Tuning a nanobody against a bacterial PH domain protein

How does one protein grip a surface where nonpolar side chains, charged groups and exposed backbone lie side by side? Covering the first is favorable, but the other two give up water only at a price. This is the problem posed by our target, a PH domain-containing protein from Actinomycetes. All structures and binding outcomes here come from computation, not experiment.

Target sequence: MKQKLHDALVTIATPLLNPGETPAATGRARVGKVSIARNAALAAASMVLSGGTVGMYAMNKAYYVLLTSERLLLLEAHWLTARPTAKIVGDIPRALLSIEDVKRAVMTSVTLSISGEDKGLLLKYPTFDREGAELLLKAFGVAPSLTN

Starting nanobody: QVQLVESGGGLVQPGGSLRLSCAASGSIPSISLMGWYRQAPGKQRELVAHITLGGNTTYADSVKGRFTISRDNAKNTVYLQMNSLKPEDTAVYYCNEQVFTMNWEIYRTTKLSDSWGQGTQVTVSS

Structure prediction before any mutation:
Amino acid sequence: MKQKLHDALVTIATPLLNPGETPAATGRARVGKVSIARNAALAAASMVLSGGTVGMYAMNKAYYVLLTSERLLLLEAHWLTARPTAKIVGDIPRALLSIEDVKRAVMTSVTLSISGEDKGLLLKYPTFDREGAELLLKAFGVAPSLTN
Amino acid sequence: QVQLVESGGGLVQPGGSLRLSCAASGSIPSISLMGWYRQAPGKQRELVAHITLGGNTTYADSVKGRFTISRDNAKNTVYLQMNSLKPEDTAVYYCNEQVFTMNWEIYRTTKLSDSWGQGTQVTVSS
């Protein structure tokens, strides 16, 4: 994410953070809900047959994504300016999150699983913010896309 | 109601080791995060380590490489192995369990409970 937007997001979010909570990764992504596959072959077939992928992206909105030392926050963009606002929509403890899948294509898609849930978050980063996806992945210890 | 019973604190020399235990009573919820916080005199309570039911761990930078959190799900007990102890580790150590539910319409967790043990003193004295 561009430095100006990073600084704006951090500035507007800082009053909302707990004492000692620090930013770790910033970005902007479309966010959706997906089923976490226990068996990839069965899950893929189920999604195609049910139309689940289309339903999973229904109402899929772009948010500012802020990973902190404690949480994953999803913040709304201003309807007119598209700048970060102080309105937190999503709020999930970081400790509950794990990287379930990464797809580095035209867009970078990151699937996060939540401990104890059979569903996960799909974050789709646009091409112009692949850096945001890689910052998130780095924070979870996933190697960057250096080689093919 | 979940009750958290801590044990294993005490006095130890610098470079020594202690193992803290925290047993949780009651049913294990599907979304829980258990761990340890500490508070030294005149300081704010700080996170030491967390662990999920699935075994995902988080450590404060100040304890990485020295402390290890682990969980025995059969006993519903969380352990903190503290090695290479320093005087700066002197504090009251509190066991904590946070229980959550997930609202998938807005991608938000809601904390259902936030339970604390009474604390156990760890003193690292030269």

Residues are numbered sequentially along each chain, without an antibody numbering scheme. The nanobody's CDR3 loop runs along the target strand containing Asp91, while CDR1 and CDR2 meet the short target helix around Leu96. Each mutant is built on the current lead, initially the starting nanobody, and compared with it.

Mutant 1. N56F replaces a CDR2 asparagine that hydrogen-bonds to the target's Ser98. T109K replaces a CDR3 threonine that bonds to the backbone of target Asp91 and rests against Ile92 and Pro93. The binder with both is predicted to underperform the current lead by a wide margin. No reliable complex emerges, so there are no new contacts to inspect. Lost hydrogen bonds or a poorly accommodated lysine could be responsible.

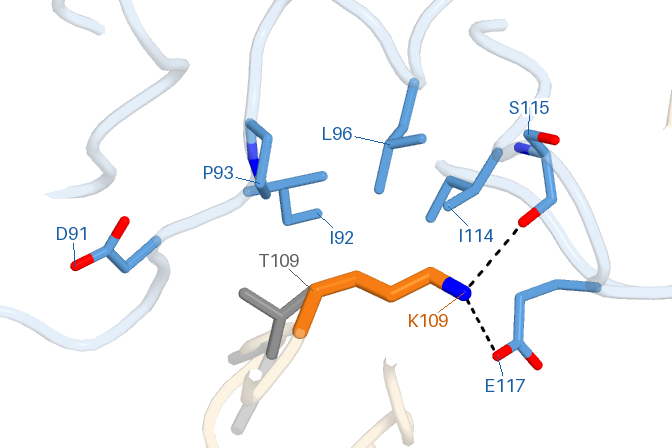
T109K near target Asp91, Ile92 and Pro93, with the old side chain gray, the new one orange and target residues blue. Throughout, dashed lines are the polar contacts of just the one model drawn; the text goes by what most predictions agree on, which may be fewer bonds.

Mutant 2. M102I changes a CDR3 methionine lying against the target's Ile92 and Ile114, and T109L changes the threonine beside target Asp91. This variant's predicted affinity comes out far behind. Leu109 keeps the backbone pairing but has no hydroxyl to offer. Ile102 touches target Glu117 instead of the isoleucines, and the binder's Trp104 loses hold of target Glu117 and Leu121. The damage appears to spread along the loop.

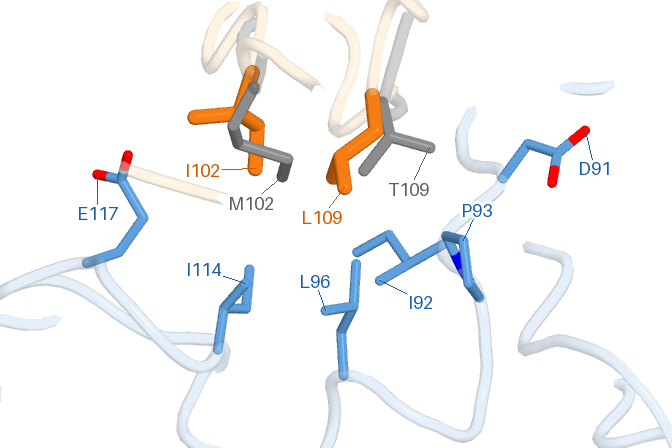
T109L and M102I with target Asp91, Ile92, Ile114 and Glu117.

Mutant 3. S32I alters a CDR1 serine that grazes the target's Leu96, while T109W puts a large ring in place of the threonine on target Asp91. Modelled binding deteriorates sharply, and the nanobody finds no convincing placement. Tryptophan may crowd the paired strands, although S32I cannot be excluded as the cause.

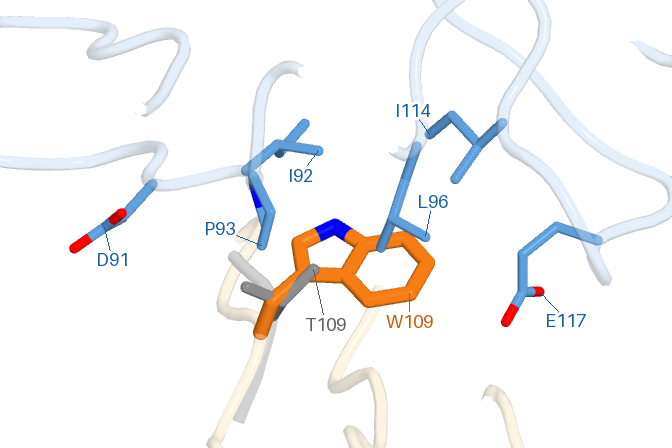
T109W beside target Asp91, Ile92 and Pro93.

Mutant 4. I31F, N56D and Y107F arrive together. In CDR1, Ile31 touches the target's Leu96 and Glu117; Asn56 bonds to target Ser98; and CDR3's Tyr107 sits against target Val31, Gly32, Leu74 and Leu121 while pairing with the Asp91 backbone. The predicted consequence for complex formation is a large loss. Without a trustworthy structure, this result cannot be assigned to any one mutation.

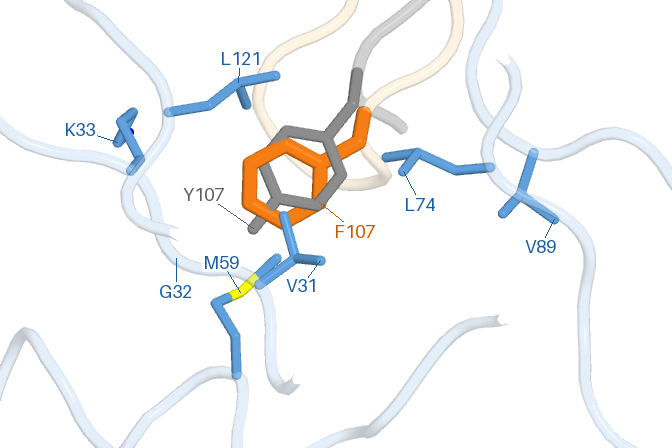
Y107F among target Val31, Gly32, Leu74 and Leu121.

Mutant 5. M102L and T109I revisit the methionine on the target's Ile92 and Ile114 and the threonine on its Asp91. This binder is expected to underperform the current lead. Ile109 retains the backbone pairing and reaches target Leu96, but lacks threonine's extra hydrogen bond. Leu102 shifts to target Glu117, displacing the contacts Trp104 had there. Methionine's slender, flexible chain may suit this spot better than either branched replacement.

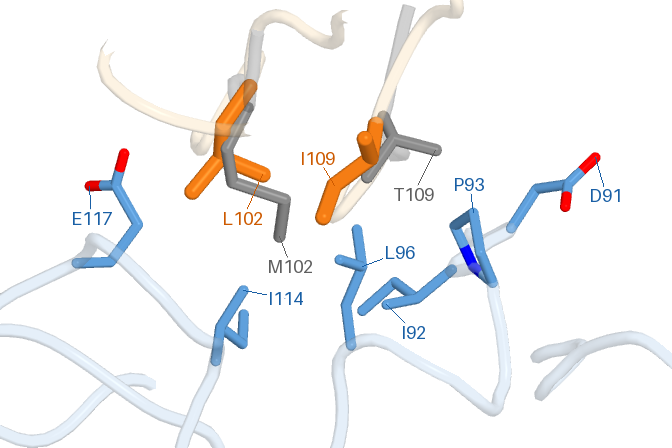
T109I and M102L with target Asp91, Ile92, Leu96, Ile114 and Glu117.

Mutant 6. G54L adds a side chain to a CDR2 glycine that only brushes the target's Ser115. Predicted affinity comes out even, so the lead stays. Leu54 forms a backbone hydrogen bond to that serine, but its side chain apparently finds nothing useful to cover.

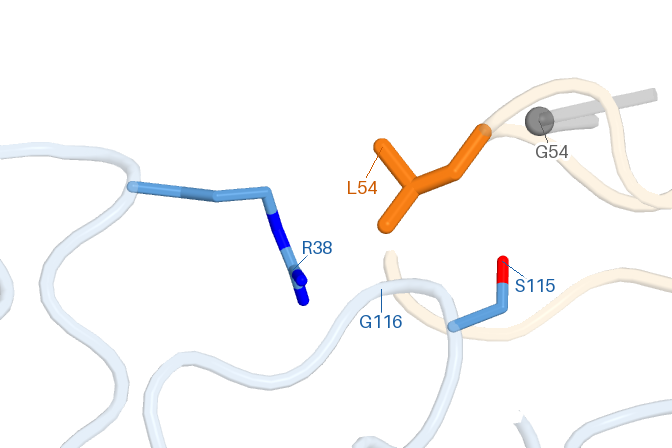
G54L near target Ser115 and Gly116.

Mutant 7. W104I removes a CDR3 tryptophan that spreads across the target's Lys33, Ile114, Lys119, Gly120 and Leu121 and also touches and hydrogen-bonds to Glu117. Computed binding deteriorates. Ile104 reaches only the lysines, and the binder's Met102 slips off target Ile114. In this version of the loop, nothing seems to compensate for the surface left uncovered.

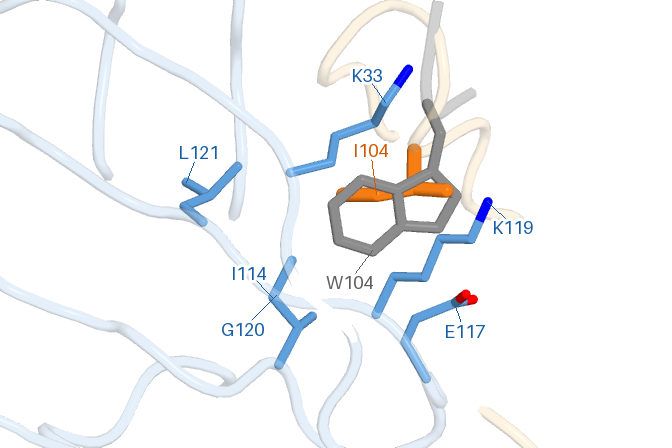
W104I with target Lys33, Ile114, Glu117, Lys119 and Leu121.

Mutant 8. W104D exchanges the same broad ring, lying between the target's Lys33 and Lys119, for a small acid. The predicted effect on complex formation is a loss. Asp104 makes a backbone hydrogen bond to target Lys33, but no salt bridge appears, and the binder's Arg108 loosens from target Val89 and Asp91. Nearby opposite charges evidently do not guarantee a replacement for lost packing.

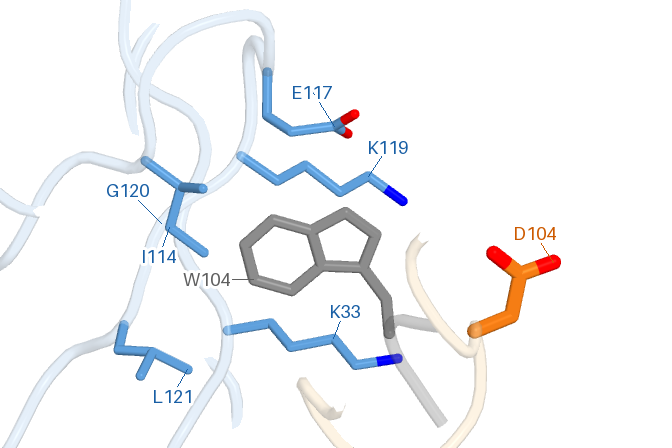
W104D with target Lys33, Glu117 and Lys119.

Mutant 9. Y107F, now alone, removes the hydroxyl from the ring that sits against the target's Val31, Gly32, Leu74 and Leu121. The binder is predicted to outbind the current lead and takes its place. Phe107 preserves those contacts and the pairing with target Asp91, and also touches Lys33. A largely nonpolar pocket probably prefers a ring with no hydroxyl to strip of water. The loss in mutant 4 therefore points toward its other mutations, or their combination.

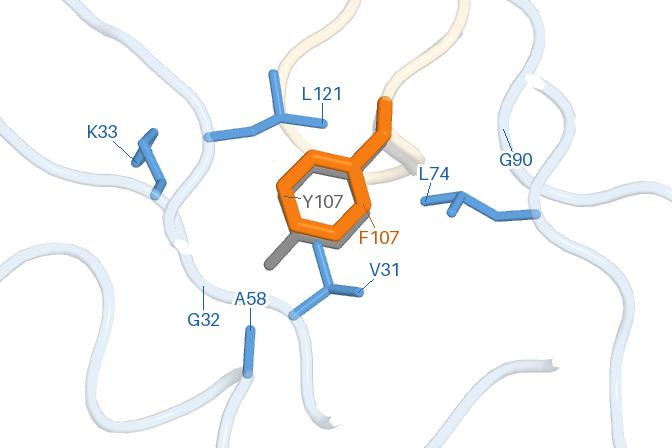
Y107F with target Val31, Gly32, Lys33, Leu74 and Leu121.

Mutant 10. N56T changes the asparagine bonded to the target's Ser98, and W104D again removes the ring between target Lys33 and Lys119. Predicted affinity comes out behind that of the Phe107 lead. Thr56 keeps the serine bond, while Asp104 again offers only a backbone bond to Lys33. The resemblance to mutant 8 makes W104D the likelier cause.

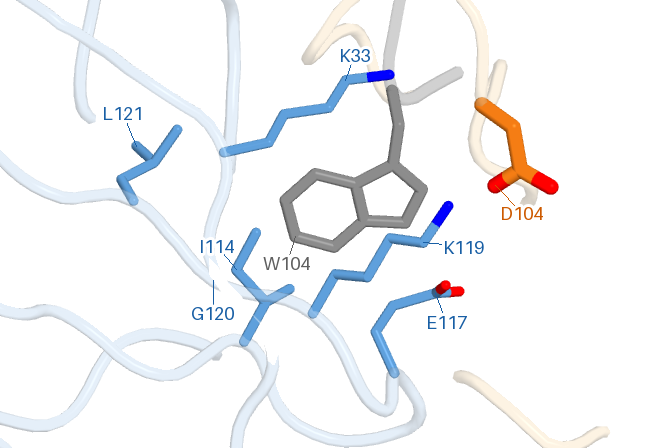
W104D beside target Lys33, Ile114, Lys119 and Leu121.

Mutant 11. I31R replaces the isoleucine touching the target's Leu96 and Glu117, and T58N replaces a CDR2 threonine that skims target Ala95. Modelled binding improves, and both mutations enter the lead. Arg31 forms a salt bridge with target Glu117 and bonds to the Gly116 backbone. Asn58 bonds to target Arg94 and the Ser69 backbone, and lies against Ala95. The framework's Gln44 and Leu47 also reach target Pro19 and Glu70. Both new side chains seem well matched to polar surroundings, though their contributions cannot be separated.

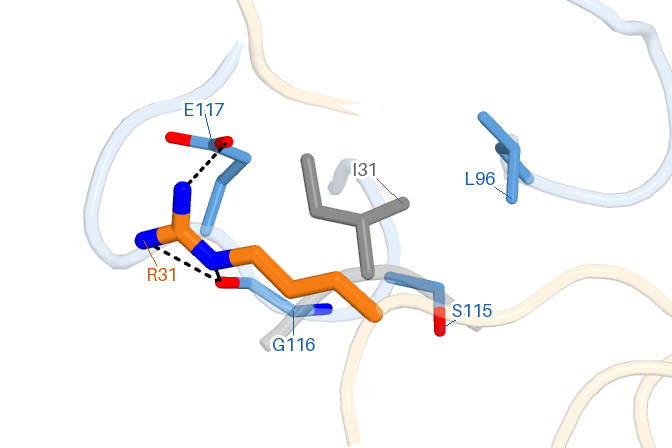
I31R with target Leu96, Gly116 and Glu117.

Mutant 12. T52D and F100W change CDR2 and CDR3 residues resting on the target's Leu96, while T57I changes one that hardly meets target Ala95. The computed result for complex formation is a large loss. Asp52 bonds to target Ser115, Trp100 covers Pro93 and Leu96, and Ile57 makes no lasting contact. The recently gained framework contacts disappear. An acid beside a nonpolar patch, or a bulkier ring, may tilt the whole nanobody.

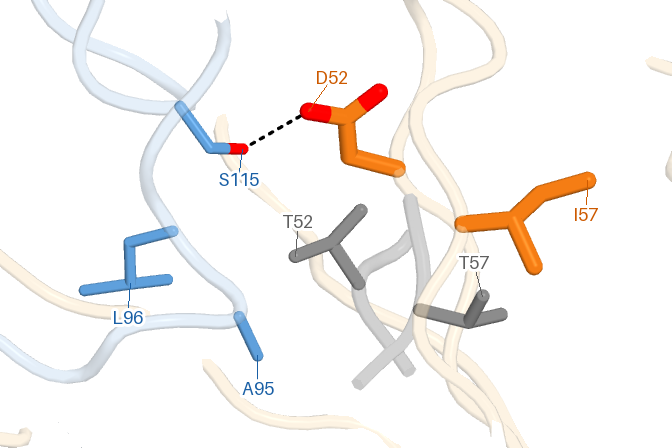
T52D and T57I near target Ala95, Leu96 and Ser115.

Mutant 13. I106N makes a polar residue of a CDR3 isoleucine that scarcely touches the target's Val89 and Gly90. The binder is predicted to match the current lead, which is retained. Asn106 stays equally distant, suggesting that the isoleucine contributes little.

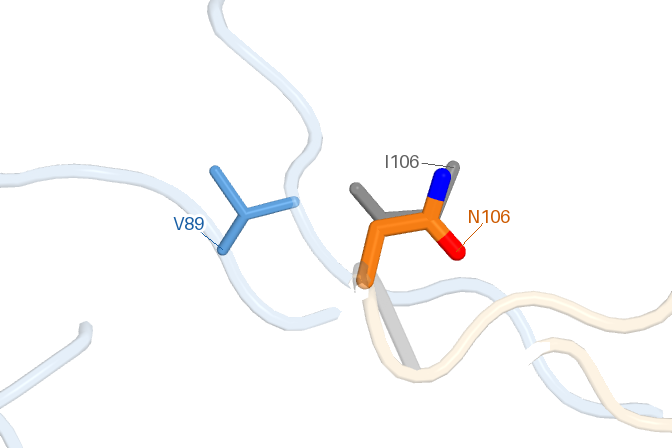
I106N near target Val89.

Mutant 14. I106R puts a long, charged side chain at the same position on the fringe of target Val89 and Gly90. Expected affinity comes out even, and the mutation is not kept. Arg106 finds no new partner. Such different residues probably behave alike because they mostly face solvent.

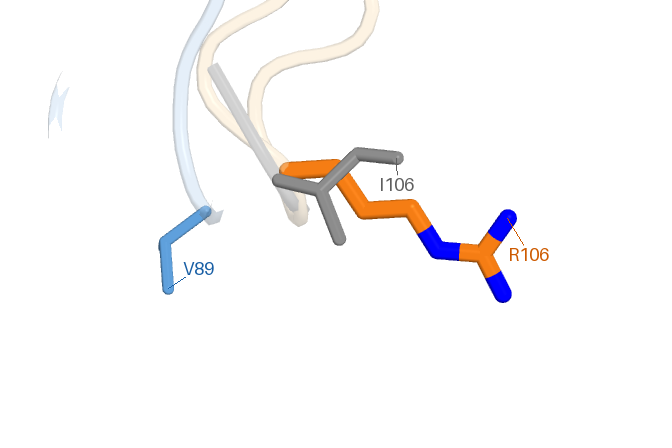
I106R near target Val89.

Mutant 15. P29S changes a CDR1 proline with no persistent target contact, and F100R replaces the phenylalanine on the target's Leu96. Predicted binding improves, making this the current lead. Ser29 remains out of contact, and Arg100 lies against target Pro93. The binder's Thr101 and the backbone of Met102 now hydrogen-bond to target Glu117. Arginine forms no salt bridge, so the benefit may be indirect, with either mutation letting the loops settle differently.

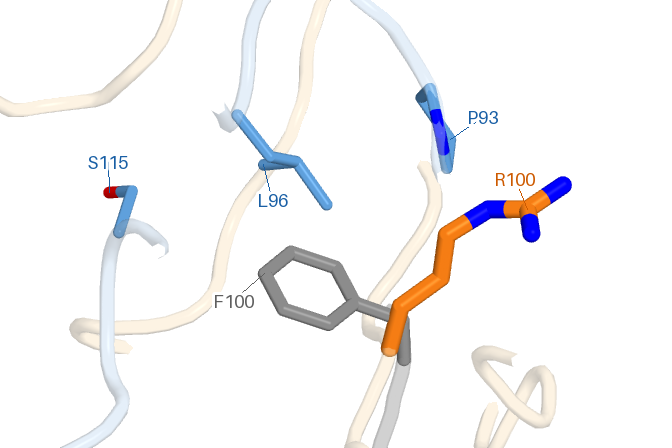
F100R with target Pro93, Leu96 and Ser115.

Mutant 16. L33V shortens a CDR1 leucine on the target's Pro93 and Leu96, R100M replaces the arginine on Pro93, and T101F removes the threonine bonded to target Glu117. The predicted consequence for the complex is a loss. Val33 keeps its contacts and Met100 moves to Leu96, but Phe101 finds no stable partner. The binder's Met102 also leaves target Ile114. Trading polar groups for nonpolar ones seems unhelpful here, though no mutation is isolated.

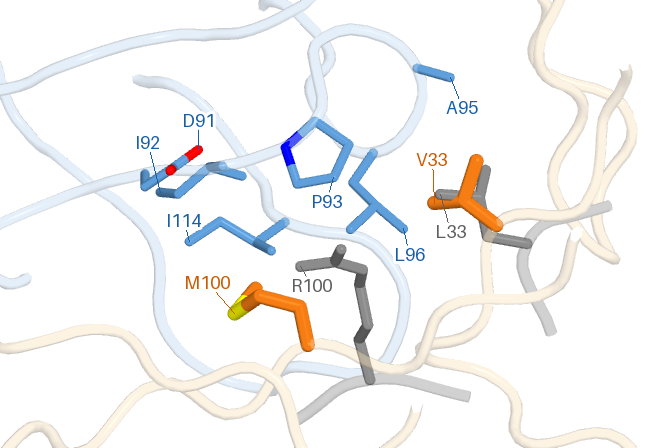
L33V and R100M with target Pro93, Ala95 and Leu96.

Mutant 17. N103R, W104E and I106N remodel the tip of CDR3. Asn103 has no regular contact, Trp104 covers the target's Lys33, Ile114, Lys119, Gly120 and Leu121, and Ile106 grazes target Val89 and Gly90. This binder is predicted to outbind the current lead and succeeds it. Arg103, Glu104 and Asn106 each make a backbone hydrogen bond with target Lys33, while Met102 spreads onto Lys33 and Lys119. Unlike in mutants 7, 8 and 10, the loop gains a network of bonds around the lysine, which may compensate for the missing ring. Since I106N alone was neutral, the gain probably needs one or both of its companions.

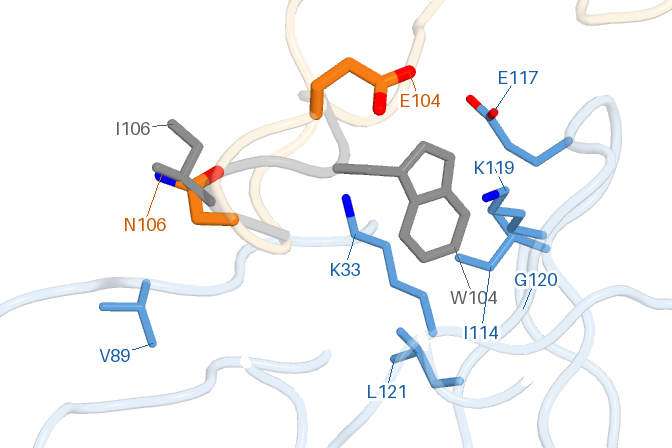
W104E and I106N with target Lys33, Val89 and Lys119.

Mutant 18. T101K changes a threonine that now only brushes the target's Glu117, and T109V changes the threonine on target Asp91 and Ile92. Predicted affinity comes out even, leaving the lead unchanged. Lys101 forms no salt bridge. Val109 keeps the backbone pairing and the Ile92 contact despite having no hydroxyl. Because valine closely copies threonine's shape, size may matter more here than that hydrogen bond.

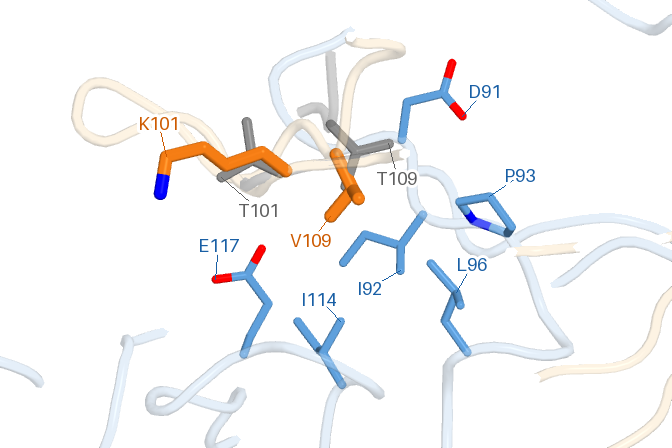
T109V and T101K with target Asp91, Ile92 and Glu117.

The best design overall is mutant 17, which carries P29S, I31R, T58N, F100R, N103R, W104E, I106N and Y107F. It is predicted to bind far better than the starting nanobody, with a confidently modelled interface.

Final nanobody: QVQLVESGGGLVQPGGSLRLSCAASGSISSRSLMGWYRQAPGKQRELVAHITLGGNTNYADSVKGRFTISRDNAKNTVYLQMNSLKPEDTAVYYCNEQVRTMREENFRTTKLSDSWGQGTQVTVSS

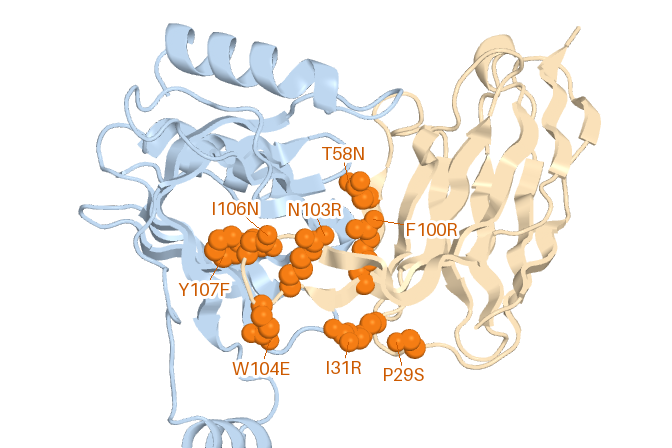
The final complex, with the target pale blue, the binder pale orange and side chains that differ from the start as orange spheres.

What does this target want? The predictions favor a CDR3 whose residues 107 to 109 pair with the target backbone at Val89 and Asp91. Position 107 prefers phenylalanine for the pocket formed by target Val31, Leu74 and Leu121. Position 109 suits a compact threonine or valine, and position 102 a flexible methionine reaching target Ile114. The binder's Leu33 and Thr52 cover the target helix at Leu96, with Arg100 against neighboring Pro93.

Around this core, the favored designs use polar partners: arginine at 31 for target Glu117, asparagine at 58 for target Arg94 and Ser69, and a loop tip whose backbone engages target Lys33. The predictions argue against removing Trp104 without remodelling its neighbors. Larger residues at 109, branched ones at 102, and an acid at 52 or 56 also warrant caution, although each appeared only alongside other mutations. Single changes at 54 and 106, which have little contact with the target, bring no predicted benefit.